The surface covered by this nanobody lay on UPF0434 protein P24_03271, from Rhodospirillales, and was made up mostly of loops, with short stretches of helix and a little strand. All structures and outcomes described here were computed, and none rests on a binding measurement.

Target sequence: MQVTEQEAGQGKATGRDGATGSVDPKLLEILVCPLTKGPLRYDAERQELISDQARLAYPIRDGIPIMLVDEARQLDDSELKRR

Starting nanobody: EVQLVESGGGLVQPGRSLTLSCAASGFTGRVILMGWYRQAPGKQRELVAAIIGVPPVYIDSVRGRFTISRDNAKNSIYLQMNSLRPEDTALYYCARFERDYVTGEYDRYWGQGTQVTVSS

Residues were numbered sequentially along each chain, not by an antibody scheme. Each mutant was compared with the parent sequence, meaning the best design up to that point.

The first mutant, V54I+I59Y, changed two CDR2 residues whose contacts were unknown, because the starting nanobody could not be placed reliably on the target. Where these mutations were made, predicted affinity was roughly preserved. The placement remained uncertain, and neither was kept.

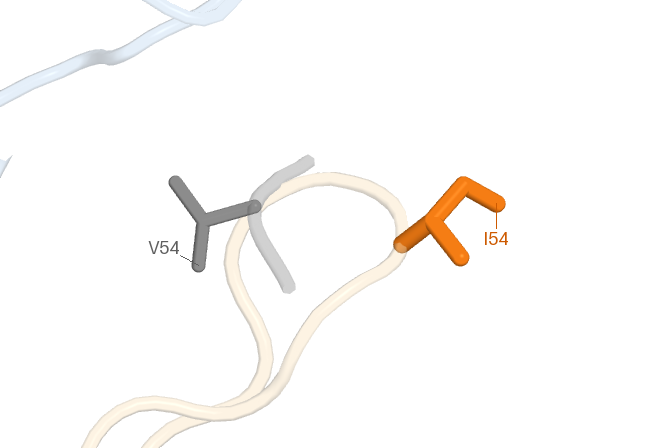
V54I, with the old binder overlaid on the new pose, the old side chain gray and the new one orange; target residues, otherwise blue, are too distant to appear. Throughout, dashed lines are the polar contacts of just the one model drawn; the description keeps to bonds found in a majority of the models.

V31I+F97Y enlarged one residue in CDR1 and one in CDR3, again with no known contacts. Modelled engagement of the target persisted essentially unchanged. No dependable binding geometry emerged, and the parent sequence stayed.

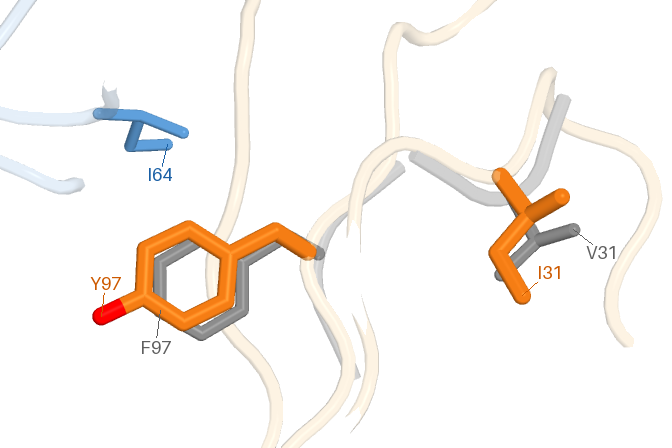
V31I+F97Y, shown with target Ile64.

P55R+R108S replaced a CDR2 proline and a CDR3 arginine, neither with an assignable partner. The model suggested that the pair hindered recognition of the target. With no trustworthy complex, contacts could not explain the decline, and the pair was dropped.

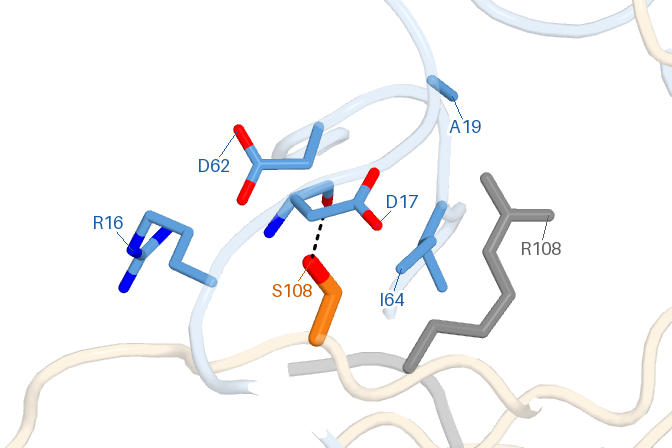
R108S, shown with target Arg16, Asp17, Asp62 and Ile64.

P55Q+R108K put different residues at the same two positions. Predicted affinity for the target improved greatly, and this became the parent sequence. The nanobody now took a defined pose. Its Gln55 rested on target Leu31 and hydrogen-bonded to the backbone of target Val32, while its Lys108 formed a salt bridge with target Asp17. Glutamine offers a hydrogen-bonding amide that proline lacks, which plausibly helped anchor CDR2, although the two mutations were not tested apart.

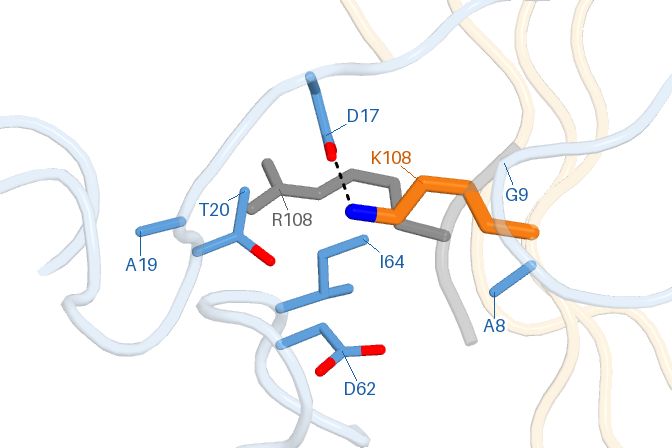
R108K, shown with target Asp17, Thr20, Asp62 and Ile64.

K108Y+Y109K exchanged neighbors in CDR3, where Lys108 had paired with target Asp17 and Tyr109 had grazed target Gln10. With this exchange, computed affinity slipped, and the parent sequence was retained. In a shifted pose, binder Tyr108 lay against target Ile64 and binder Phe97 reached target Asp62, but Lys109 found no lasting partner. The added contacts may not have repaid the lost charge pair.

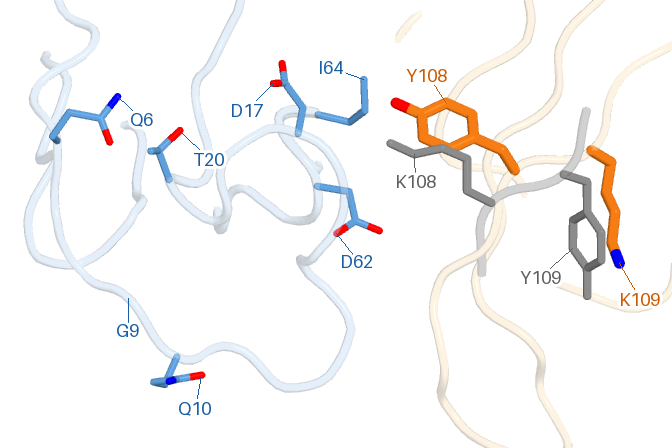
K108Y+Y109K, shown with target Gln10, Asp17, Asp62 and Ile64.

Q55P+F97Y altered the glutamine that held target Leu31 and Val32, and the phenylalanine that sat against target Arg61, Ile64 and Ile66. Predicted engagement waned sharply, and the mutant was discarded. It could no longer be placed with confidence. Losing the backbone hydrogen bond was a likely cause, though the extra hydroxyl at binder position 97 may also have interfered.

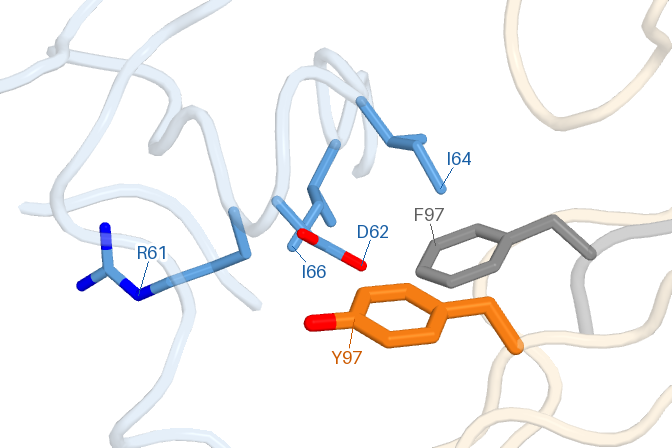
F97Y, shown with target Arg61, Asp62, Ile64 and Ile66.

I52V+P56I shortened a CDR2 isoleucine that touched target Leu27 and Met67, and replaced a proline with no consistent contact. In the model, this enhanced recognition, and both mutations were carried forward. Binder Val52 met target Leu31 and Met67, while Ile56 stayed off the interface. The pose moved, bringing binder Phe97 to target Asp62, ending the packing of binder Asp60 against target Lys26, and breaking the salt bridge to target Asp17. A smaller side chain or a freer backbone may have let CDR2 settle more comfortably.

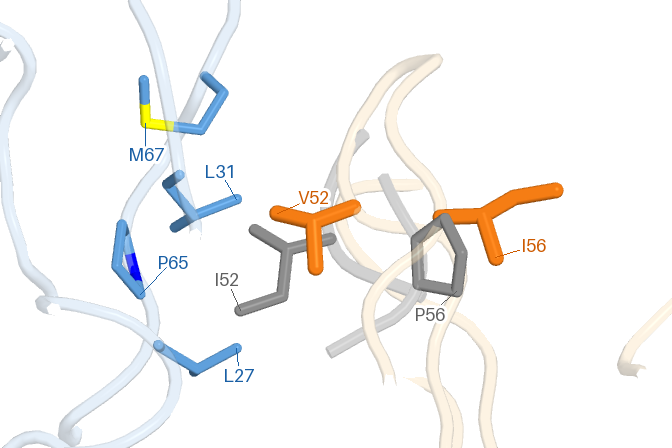
I52V+P56I, shown with target Leu27, Leu31, Pro65 and Met67.

V57Y+F97R changed a CDR2 valine nestled among target Leu27, Ile30 and Leu31, and the CDR3 ring lying on target Arg61, Asp62 and Ile64. Expected affinity worsened greatly, and neither was kept. Binder Tyr57 hydrogen-bonded to the backbone of target Val32 but left Leu27, and binder Gln55 lost its packing. Arg97 retained only target Ile64. The tyrosine may have crowded the glutamine, while arginine probably sat poorly near the positive target Arg61.

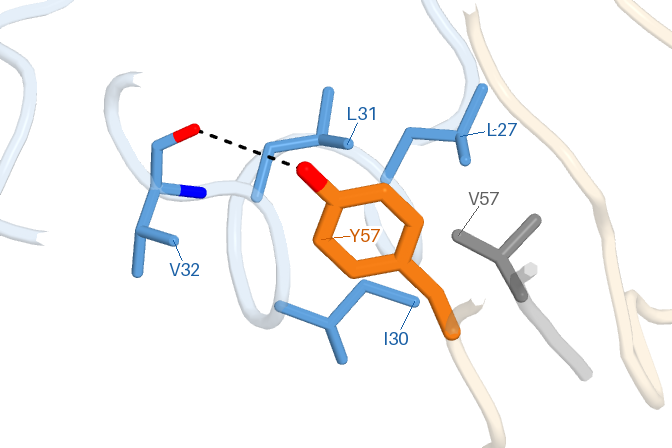
V57Y, shown with target Leu27, Ile30, Leu31 and Val32.

Q55V+K108R replaced two residues that hydrogen-bonded to the target backbone, Gln55 at Val32 and Lys108 at Asp62. Where this pair was introduced, predicted affinity fell steeply, leaving the parent sequence in place. The pose shifted, and binder Arg108 kept the bond to Asp62, whereas Val55 touched only target Pro34. A valine side chain cannot hydrogen-bond, which made position 55 the likelier source of the loss.

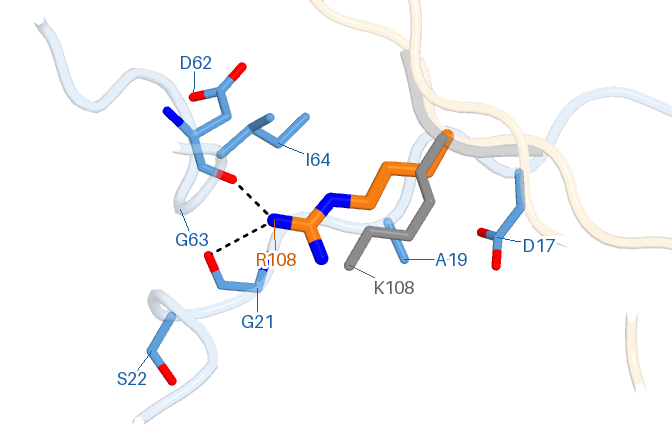
K108R, with the old binder overlaid on the new pose, near target Asp17, Asp62, Gly63 and Ile64.

R30Y+L33D fell in CDR1. Arg30 had leaned on target Leu68 and formed salt bridges with target Asp70 and Glu71, and Leu33 had covered target Ile64. Modelled engagement weakened greatly, and the mutant was set aside. Binder Tyr30 kept only the leucine contact, and Asp33 merely brushed target Ile64 and Pro65. As the pose moved, binder Val57 left target Leu31 and binder Phe97 left target Arg61. Removing charge pairs and bringing a carboxylate to a nonpolar patch were both plausible costs.

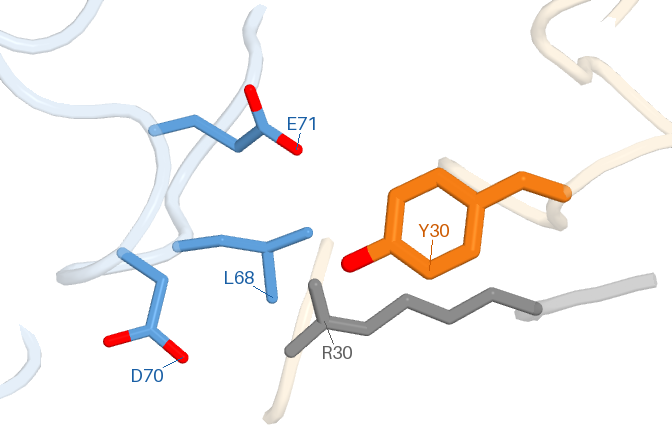
R30Y, shown with target Leu68, Asp70 and Glu71.

G53A+K108R added a methyl group to a CDR2 glycine that scarcely reached target Met67, and replaced the lysine bonded to the backbone of target Asp62. The model indicated enhanced recognition, and this became the parent sequence. In an adjusted pose, binder Ala53 pressed against Met67, and binder Arg108 kept the backbone bond while also lying on target Ile64. Each added contact with a hydrophobic residue, so either could have supplied the gain.

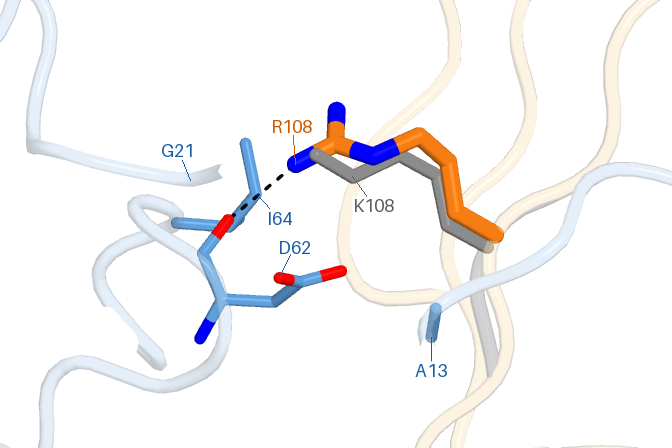
K108R, shown with target Ala13, Gly21, Asp62 and Ile64.

A53G+E98I removed the methyl that met target Met67 and replaced a CDR3 glutamate with no regular partner. Computed affinity worsened, and the parent sequence stood. Neither new residue held a stable contact, and binder Arg99 no longer rested against target Glu71. This fitted a useful role for Ala53, although the mutation at position 98 could also have disturbed its neighbor.

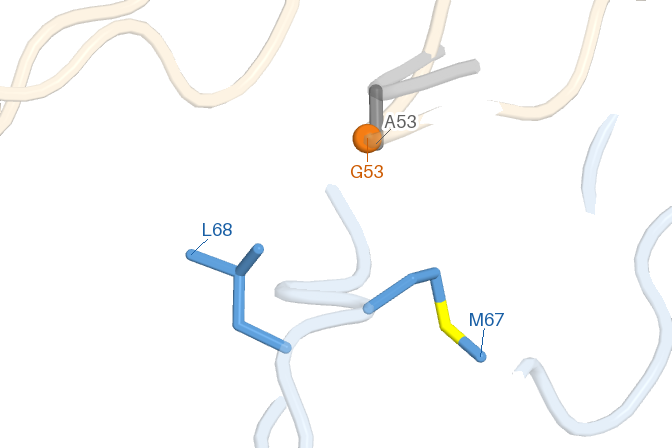
A53G, shown with target Met67 and Leu68.

V52I+Y106N changed the valine beside target Leu31 and Met67, and a CDR3 tyrosine that lay across target Arg61 and Ile66 and hydrogen-bonded to Glu71. With these mutations, expected affinity dropped markedly, and both were rejected. Binder Ile52 added target Leu27, but Asn106 only skimmed the surface. The pose rearranged, and despite some new contacts, binder Leu33, Leu47 and Val57 lost target Ile64, Asp24 and Leu27, respectively. Asparagine was probably too small to stand in for the ring, and the bulkier Ile52 may have contributed.

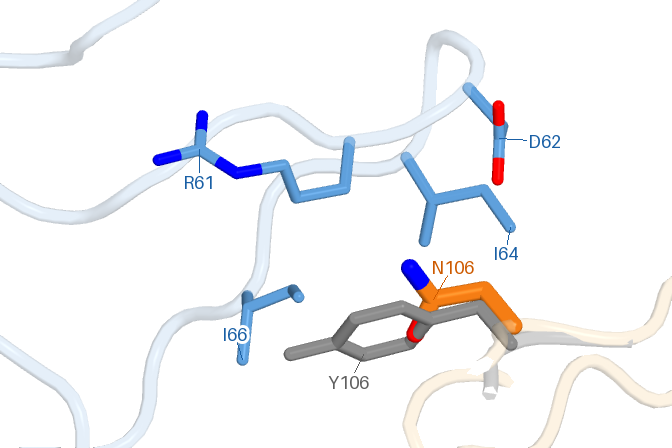
Y106N, with the old binder overlaid on the new pose, near target Arg61, Asp62, Ile64 and Ile66.

R30V+V57L replaced the arginine paired with target Asp70 and Glu71, and lengthened the valine set among target Leu27, Ile30 and Leu31. Predicted engagement waned severely, so the parent sequence remained. The pose shifted, with binder Val30 making no salt bridges and hardly reaching target Leu68, and binder Leu57 missing target Leu27. The lost charge pairs offered one explanation. Leucine, like tyrosine before it, may also have been too large for position 57.

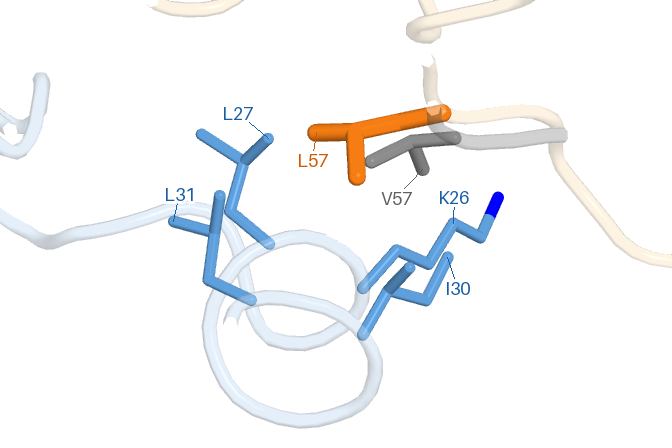
V57L, shown with target Lys26, Leu27, Ile30 and Leu31.

I59K+Y106D put charges in place of an isoleucine that grazed target Lys26 and the tyrosine that met target Arg61, Ile66 and Glu71. The model suggested that this strongly hindered recognition, and neither was kept. Binder Lys59 stayed marginal, while Asp106 formed a salt bridge with target Arg61 but gave up the tyrosine's other partners. Binder Arg99 also ended up near the like-charged target Arg61, and binder Phe97 lost target Asp62. The new salt bridge apparently could not offset these changes.

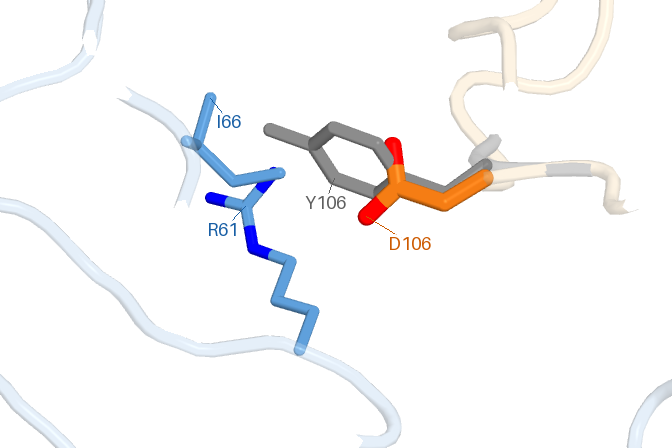
Y106D, with the old binder overlaid on the new pose, near target Arg61 and Ile66.

Q55L+I59D changed the glutamine bonded to the backbone of target Val32 and the isoleucine at the fringe of target Lys26. Predicted affinity was much worse, and the mutant was dropped. Binder Leu55 touched target Leu31, Val32 and Met67 but made no hydrogen bond. Binder Asp59 gained a salt bridge with Lys26 as binder Asp60 lost its own. One charge pair thus seemed merely to replace another, while nonpolar contact probably failed to make up for the amide.

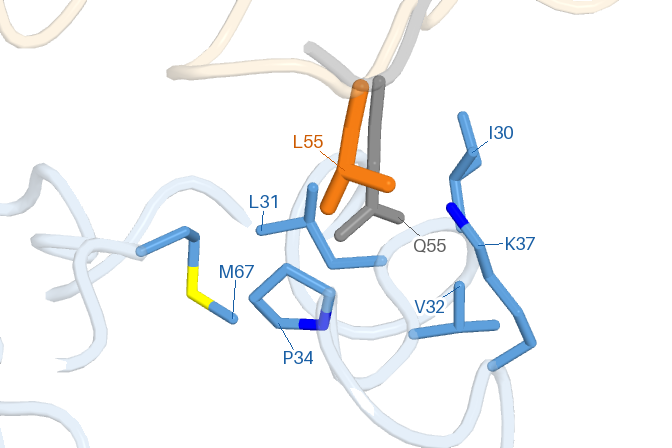
Q55L, shown with target Leu31, Val32, Pro34 and Met67.

I32W+V57L enlarged a CDR1 isoleucine resting on target Ile66 and the valine contacting target Leu27, Ile30 and Leu31. Where both were made, computed affinity fell far below that of the parent sequence. No reliable pose remained, so contacts could not show why, though excess bulk at either site was a reasonable guess.

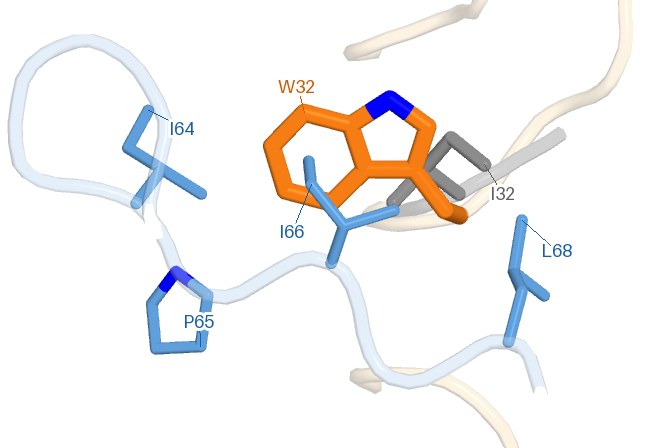
I32W, shown with target Ile64, Pro65, Ile66 and Leu68.

The best design overall was the G53A+K108R mutant. It differed from the start by I52V+G53A+P55Q+P56I, all in CDR2, since position 108 had returned to arginine. It ranked far above the start, and its interface was predicted with moderate confidence.

Final nanobody: EVQLVESGGGLVQPGRSLTLSCAASGFTGRVILMGWYRQAPGKQRELVAAIVAVQIVYIDSVRGRFTISRDNAKNSIYLQMNSLRPEDTALYYCARFERDYVTGEYDRYWGQGTQVTVSS

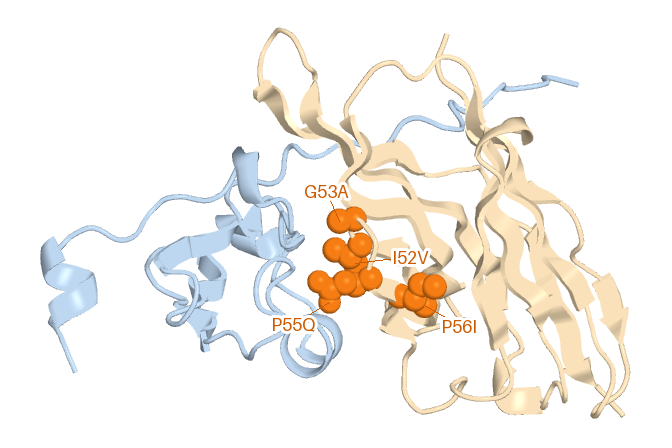
The final complex, with the target pale blue, the binder pale orange and the side chains that differ from the start as orange spheres.

Because mutations always came in pairs, preferences at single positions remained inferences. The predictions favored compact nonpolar side chains, binder Val52, Ala53 and Val57, over the patch formed by target Leu27, Ile30, Leu31 and Met67, with binder Gln55 hydrogen-bonding to the backbone of target Val32. Around target Arg61, Ile64 and Ile66 they favored the binder's aromatic Phe97 and Tyr106 and aliphatic Ile32 and Leu33, with binder Arg108 reaching the backbone of target Asp62. Complementary charges completed the site: binder Arg30 met target Asp70 and Glu71, binder Arg99 shared Glu71, and binder Asp60 met target Lys26.

The predictions disfavored mutants that removed the binder's amide at 55 or arginine at 30, added bulk at 32 or 57, or put charged or small polar residues at 33, 97 or 106, even when a new salt bridge or hydrogen bond appeared in return.